The target is acyl carrier protein from Synechococcus sp., a small acidic protein that carries growing fatty acid chains. The site is a mostly helical surface, with an adjoining loop, where hydrophobic side chains lie among acidic ones.

Target sequence: MSQEILEKVRSIVAEQLSVDAAEVKPESNFQNDLGADSLDTVELVMALEEAFDIEIPDEAAEGIATVGDAVSYIQEKKG

The starting binder, a nanobody: DVQLVESGGGLVQPGGSLRLSCAASESISGIKYLAWYRQGPGEQRELVAVITSSGIRAYADSVKGRFTISRDNAKNMVYLLMSNLRPEDTAVYYCNRLRGEPWGQGTQVTVSS

Predicted starting complex, target first:
């Protein structure tokens, strides 16, 4: 797992969900652990797309439930 | 360069319904995230609903179950169907790309008995 990608994702998640970065761990679930609602989730996905200059299709976004899932997807797309 | 123009607002009784329309100057089929926002008196603009290009819809908790966002790519239109309206829904409603700029003039919705 790329530490650079993880740290950038953690920062974005903390900002978007208004939580402390210390609460944002690879196993953290956006909805269950970090309190994201459905609007938060859509905005988070868009923020990740912008930050990493990638596309996250709706199908792929459905499979992104944890911080680690997001990092894994971004690592795969950045190659 | 896409201009988005809101219409359909008005004065409505509590419990009533309105359909807001948003007309785009160009094709919206390439715009992944389209949204409705609102701004009440003395408040910051808040996101109300989002629809993706594949048709995934998301809503603020305060409107969930009462509002429905839709898009018609063939007509270059975005809609917000509002039902069971409450006085708290009184606001200027804006259509835009998610986190887009600039903002249009919006359309006023006033819910009052």
């Amino acid at each position: 797992m790329s530490q650079e990608i993880l740290e950038k994702v953690r920062s974005i998640v903390a900002e978007q969900l208004s939580v402390d970065a210390a609460e944002v761990k690879p196993e953290s679930n956006f909805q269950n652990d970090l309190g994201a609602d459905s609007l938060d989730t859509v905005e988070l996905v868009m923020a990740l797309e912008e930050a990493f200059d990638i596309e996250i299709p709706d199908e792929a976004a459905e499979g992104i439930a944890t911080v680690g899932d997001a990092v894994s997807y971004i690592q795969e797309k950045k190659g | 360069d896409v201009q988005l123009v809101e219409s359909g607002g008005g004065l409505v009784q509590p419990g009533g319904s309105l359909r807001l329309s948003c007309a785009a100057s160009e094709s919206i089929s390439g715009i992944k995230y389209l949204a409705w926002y609102r701004q009440g008196p003395g408040e910051q603009r808040e996101l109300v609903a989002v629809i993706t290009s594949s048709g995934i819809r998301a809503y603020a908790d305060s409107v969930k179950g009462r509002f429905t966002i839709s898009r018609d790519n063939a007509k270059n239109m975005v809609y917000l169907l509002m039902s069971n309206l409450r006085p708290e829904d009184t606001a200027v409603y804006y259509c835009n790309r998610l986190r887009g700029e600039p903002w249009g003039q919006g359309t006023q919705v006033t819910v009052s008995s």

All structures and binding outcomes here come from prediction rather than measurement. Numbering is sequential along each chain, not by an antibody scheme. Each mutant is built on the working design, meaning the best so far, which is initially the starting binder.

## Mutant 1

Consider p.Tyr33His with p.Tyr59Phe. In CDR1, Tyr33 rests against target Val42, Met46 and Glu49 and hydrogen-bonds to that glutamate, while in CDR2 the Tyr59 backbone hydrogen-bonds to target Ser38. Relative to the working design, predicted affinity is sharply lowered. No reliable pose emerges, perhaps because histidine cannot match tyrosine's reach, though neither substitution is tested alone.

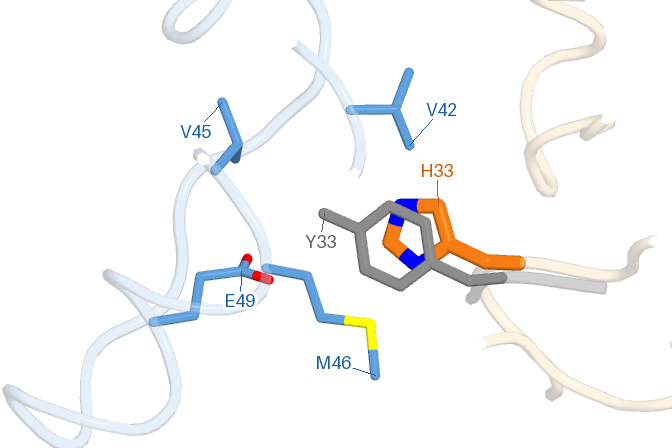
Binder p.Tyr33His by target Val42, Met46 and Glu49, with the old side chain gray, the new one orange and target residues blue. Each close-up shows one of several predicted models, with close polar atoms joined by dashes; only those that persist from model to model count as bonds in the text.

## Mutant 2

Here p.Lys32Ser accompanies p.Leu98Ile. Lys32 (CDR1) forms a salt bridge with target Glu49 and hydrogen-bonds to the target's Ile56 backbone, while Leu98 (CDR3) lies against target Glu43 and Met46. With both installed, the binder is predicted to be far inferior. It cannot be placed confidently, plausibly because serine lacks lysine's charge and length.

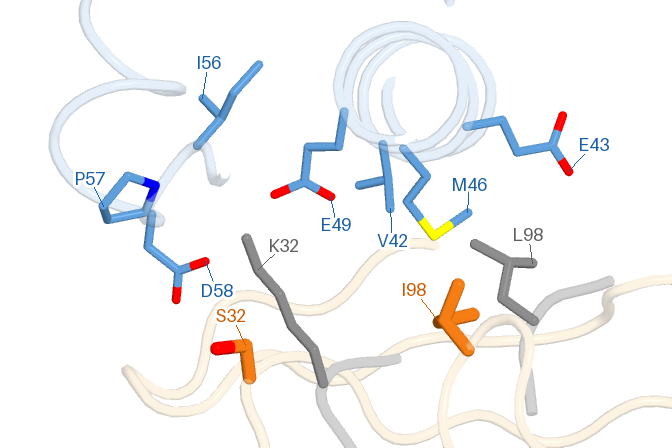
Binder p.Leu98Ile and p.Lys32Ser by target Glu43, Met46, Glu49 and Ile56.

## Mutant 3

The substitutions are p.Tyr33Ala and p.Arg99Ala. Tyr33 covers target Val42, Met46 and Glu49, and Arg99 (CDR3) also touches that methionine. This variant is expected to bind much less strongly. No dependable complex is found, and trimming both side chains probably leaves the target's hydrophobic patch uncovered.

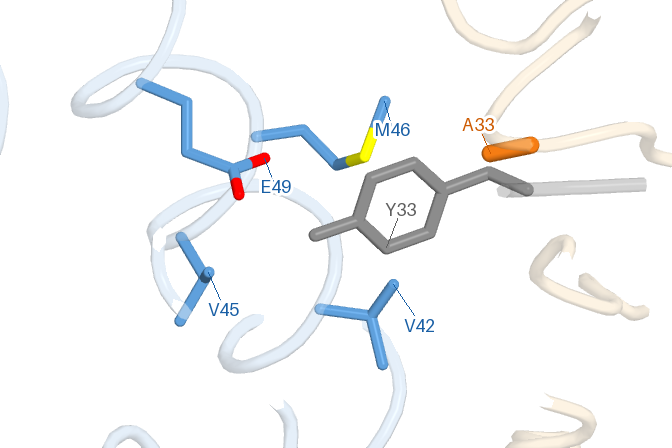
Binder p.Tyr33Ala by target Val42, Val45, Met46 and Glu49.

## Mutant 4

Consider p.Lys32Ile with p.Ala58Ile. Lys32 pairs with target Glu49, and Ala58 (CDR2) sits against target Ser38 and Leu39. Modelled affinity falls far below the working design's. The pose is uncertain, and either the lost charge or crowding at binder position 58 could be responsible.

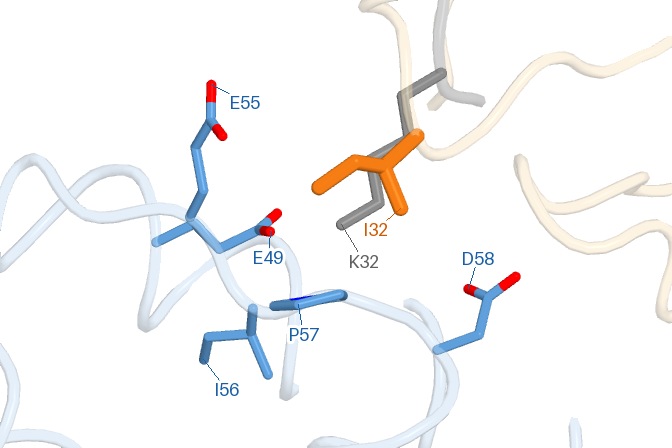
Binder p.Lys32Ile by target Glu49, Glu55 and Ile56.

## Mutant 5

This mutant combines p.Thr52Lys, p.Ile56Phe and p.Tyr59Ala in CDR2. Binder Thr52 and Ile56 touch target Asp58, the threonine with a hydrogen bond, and the Tyr59 backbone bonds to target Ser38. With these installed, the binder is predicted to be superior, and it becomes the working design.

Lys52 forms a salt bridge with target Asp58, Phe56 grazes target Val42 and Asp58, and Ala59 keeps the backbone bond. The new charge pair may help, though it is not isolated. Elsewhere, Lys32 loses its bond to target Ile56, and Ala58 its contact with target Leu39.

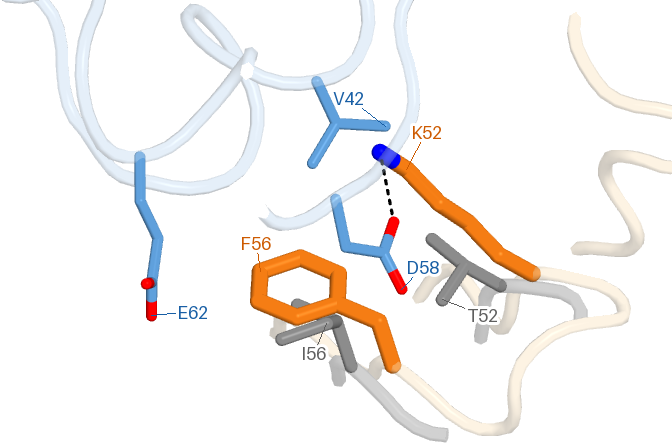
Binder p.Thr52Lys and p.Ile56Phe by target Val42, Asp58 and Glu62.

## Mutant 6

Next come p.Val50Ile, p.Ser54Tyr and p.Arg99Leu. In CDR2, Val50 touches target Leu39 and Val42, and Ser54 hydrogen-bonds to target Asp58. Arg99 now pairs with target Glu43 while lying on Met46. The variant is computed to bind much less strongly. With no trustworthy pose, crowding in CDR2 and the missing charge both remain possible causes.

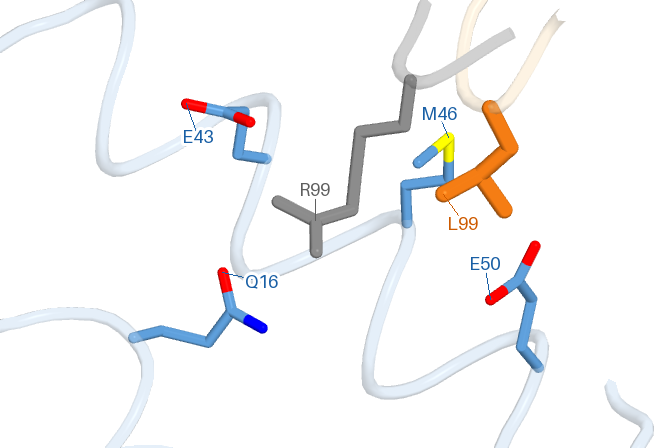
Binder p.Arg99Leu, laid onto the earlier design's pose, by target Gln16, Glu43 and Met46.

## Mutant 7

Consider p.Ala58Thr with p.Ala59Tyr. Both alanines meet target Ser38, Ala58 by packing and Ala59 through a backbone hydrogen bond. Relative to the working design, predicted affinity is raised, so both substitutions carry forward.

Thr58 fits against target Ser38, Leu39 and Val42, whereas the restored Tyr59 only brushes the first two. Phe56 settles onto target Asp58, and framework Asp61 is no longer near the like-charged target Asp37. Fuller packing and less repulsion may both contribute.

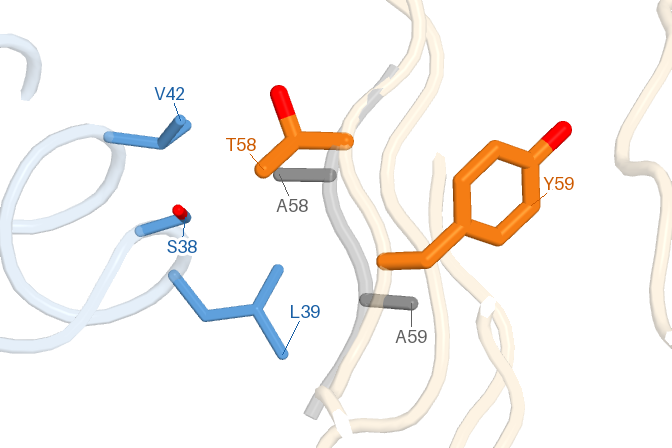
Binder p.Ala58Thr and p.Ala59Tyr by target Ser38, Leu39 and Val42.

## Mutant 8

Here p.Thr58Ser accompanies p.Tyr59Glu. Thr58 covers target Ser38, Leu39 and Val42, with Tyr59 at the fringe of that patch. With the pair installed, the binder is expected to be inferior. Ser58 and the Glu59 backbone hydrogen-bond to target Ser38, but threonine's packing is gone and binder Asp61 again approaches target Asp37. Losing a methyl group and adding negative charge near an acidic target could both hurt.

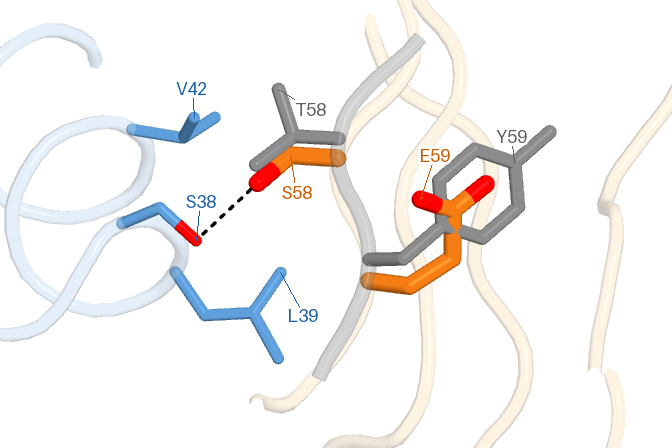
Binder p.Thr58Ser and p.Tyr59Glu by target Ser38, Leu39 and Val42.

## Mutant 9

The substitutions are p.Lys32Phe, p.Phe56Tyr and p.Leu98Tyr. Lys32 pairs with target Glu49, Phe56 leans on target Asp58, and Leu98 meets target Glu43 and Met46. This variant is predicted to bind far less strongly. No convincing arrangement appears, perhaps because a salt bridge is removed and a ring fits poorly in leucine's place.

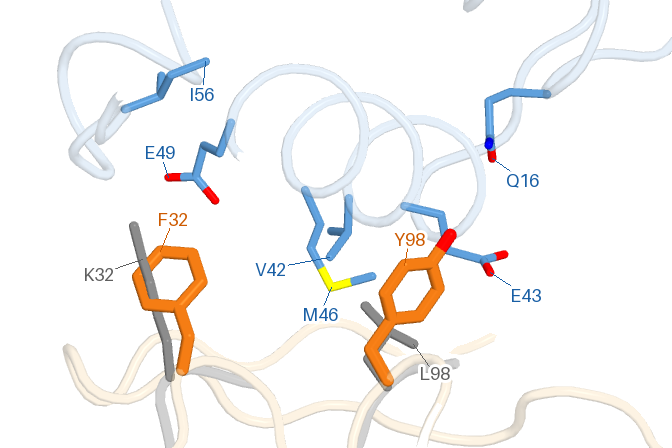
Binder p.Leu98Tyr and p.Lys32Phe, laid onto the earlier design's pose, by target Glu43, Met46 and Glu49.

## Mutant 10

Consider p.Ser54Gly with p.Thr58Ala. Ser54 hydrogen-bonds to target Asp58, and Thr58 rests on target Ser38, Leu39 and Val42. Against the working design, computed affinity is greatly lowered. Gly54 has no consistent contact, and Ala58 only skims threonine's former partners. The thinner packing is a likely cost, and the lost hydrogen bond may add to it in this background.

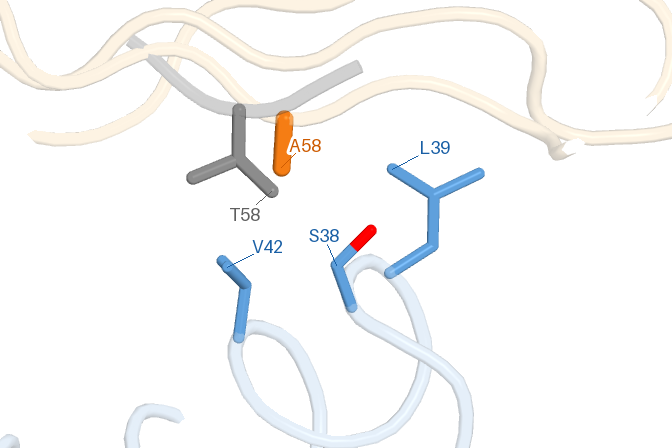
Binder p.Thr58Ala by target Ser38, Leu39 and Val42.

## Mutant 11

This mutant combines p.Lys52Ile and p.Phe56Leu. Both old residues engage target Asp58, Lys52 by a salt bridge and Phe56 by packing. With these substitutions installed, the binder is modelled as inferior. Both replacements hardly reach the aspartate, and Val50 loses contact with target Val42. Aliphatic side chains presumably offer a carboxylate too little.

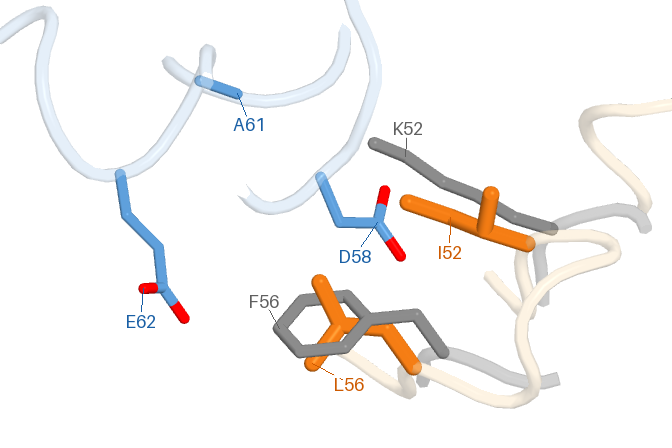
Binder p.Phe56Leu and p.Lys52Ile by target Asp58, Ala61 and Glu62.

## Mutant 12

Next come p.Lys52Ser and p.Leu98Phe. Lys52 pairs with target Asp58, and Leu98 sits against target Glu43 and Met46. The variant is expected to bind much less strongly. Its placement is unresolved, but phenylalanine may be too bulky against the helix, and serine gives up the salt bridge.

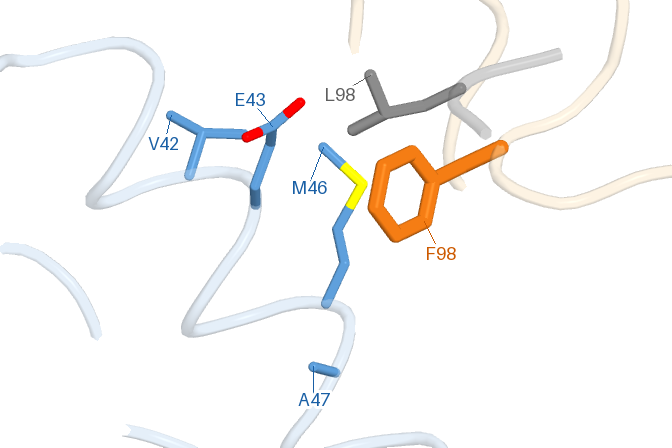
Binder p.Leu98Phe by target Val42, Glu43, Met46 and Ala47.

## Mutant 13

Consider p.Lys32Arg with p.Tyr33Asn. Lys32 and Tyr33 converge on target Glu49, and the ring also covers target Val42 and Met46. Relative to the working design, predicted affinity drops steeply. No reliable pose results. Arginine preserves the charge, which suggests that charge alone is not enough here and that shape matters too.

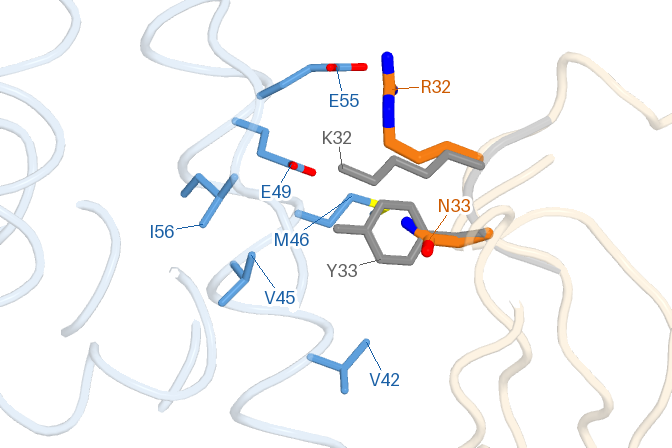
Binder p.Tyr33Asn and p.Lys32Arg, laid onto the earlier design's pose, by target Val42, Met46 and Glu49.

## Mutant 14

Here p.Lys52Thr accompanies p.Ser54Gly. Target Asp58 takes a salt bridge from Lys52 and a hydrogen bond from Ser54. With both substitutions installed, the binder is predicted to be superior, and it becomes the working design.

Thr52 hydrogen-bonds to and nestles against the aspartate, Gly54 just brushes it, and Phe56 gains contact with target Glu62. Since Gly54 also appeared in mutant 10, its effect may depend on its neighbours: with Thr52 serving the carboxylate and Thr58 retained, serine seems dispensable.

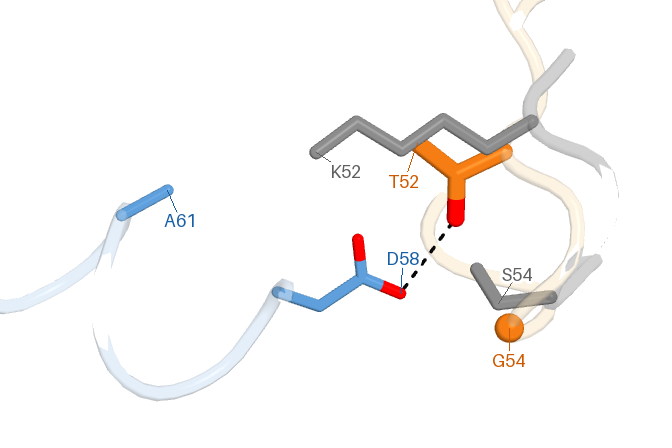
Binder p.Lys52Thr and p.Ser54Gly by target Asp58 and Ala61.

## Mutant 15

The substitutions are p.Gly54Asn, p.Tyr59Arg and p.Leu98Asn. Gly54 grazes target Asp58, Tyr59 skims target Ser38 and Leu39, and Leu98 rests on target Glu43 and Met46. This variant is computed to bind far less strongly. It yields no dependable pose, possibly because polar asparagine cannot replace leucine against methionine, although the other changes may share the blame.

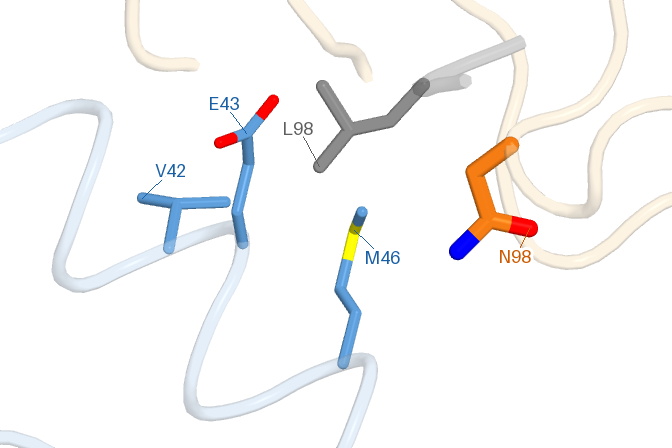
Binder p.Leu98Asn by target Val42, Glu43 and Met46.

## Mutant 16

Consider p.Gly55Arg, p.Tyr59Phe and p.Arg99Lys. Gly55 (CDR2) lightly touches target Asp58, as Tyr59 does target Ser38 and Leu39. Arg99 hydrogen-bonds to target Gln16, pairs with Glu43 and lies on Met46. Predicted affinity is neither clearly raised nor lowered, so the working design stays.

Arg55 and Phe59 remain marginal. Lys99 bonds to target Gln16 and contacts Glu43 and Met46 without the salt bridge, so it probably does much of arginine's job.

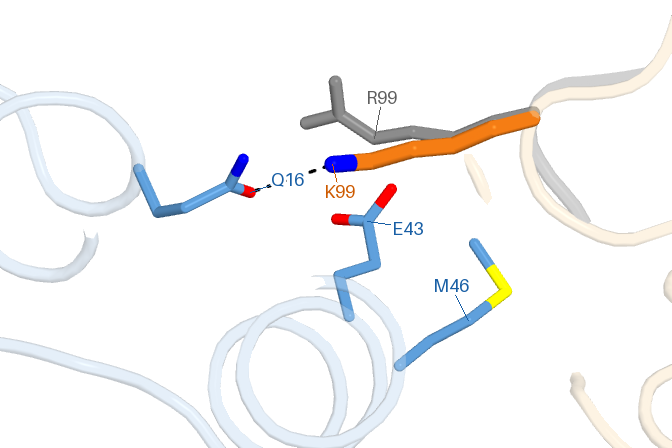
Binder p.Arg99Lys by target Gln16, Glu43 and Met46.

## The resulting design

The best design overall is mutant 14: DVQLVESGGGLVQPGGSLRLSCAASESISGIKYLAWYRQGPGEQRELVAVITSGGFRTYADSVKGRFTISRDNAKNMVYLLMSNLRPEDTAVYYCNRLRGEPWGQGTQVTVSS

It differs from the start by p.Ser54Gly, p.Ile56Phe and p.Ala58Thr, has a confidently modelled interface, and is predicted to bind far better.

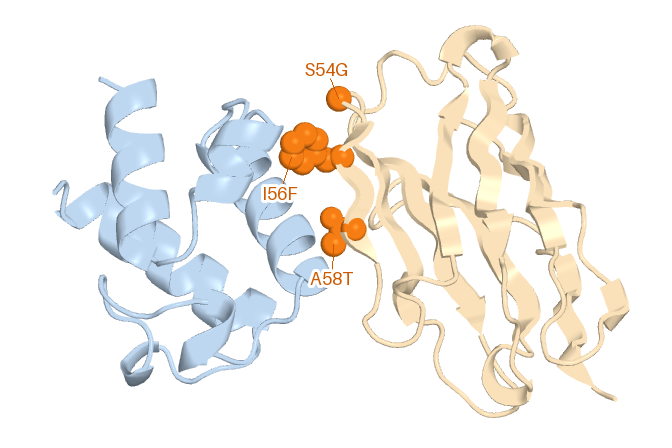
The whole final complex, with the target pale blue, the binder pale orange and side chains that differ from the start as orange spheres.

The predictions favor hydrophobic cover for the target's helix, ringed by partners for its acidic residues. Binder Tyr33 and Leu98 cover target Met46, Lys32 and Tyr33 engage target Glu49, and a long cationic residue at binder position 99 meets target Gln16 and Glu43. Framework Leu47, never varied, joins Val50 against target Leu39.

In CDR2, they favor a polar partner for target Asp58 at position 52, a phenylalanine at 56 against target Asp58 and Glu62, and a compact threonine at 58 over target Ser38, Leu39 and Val42. Binder positions 55 and 59 look peripheral.

They argue against shrinking Thr58, adding negative charge beside it, or disturbing Lys32, Tyr33 and Leu98. Every mutant altering one of those last three is predicted to bind far worse, though each carries other substitutions too, so the individual roles remain inferences.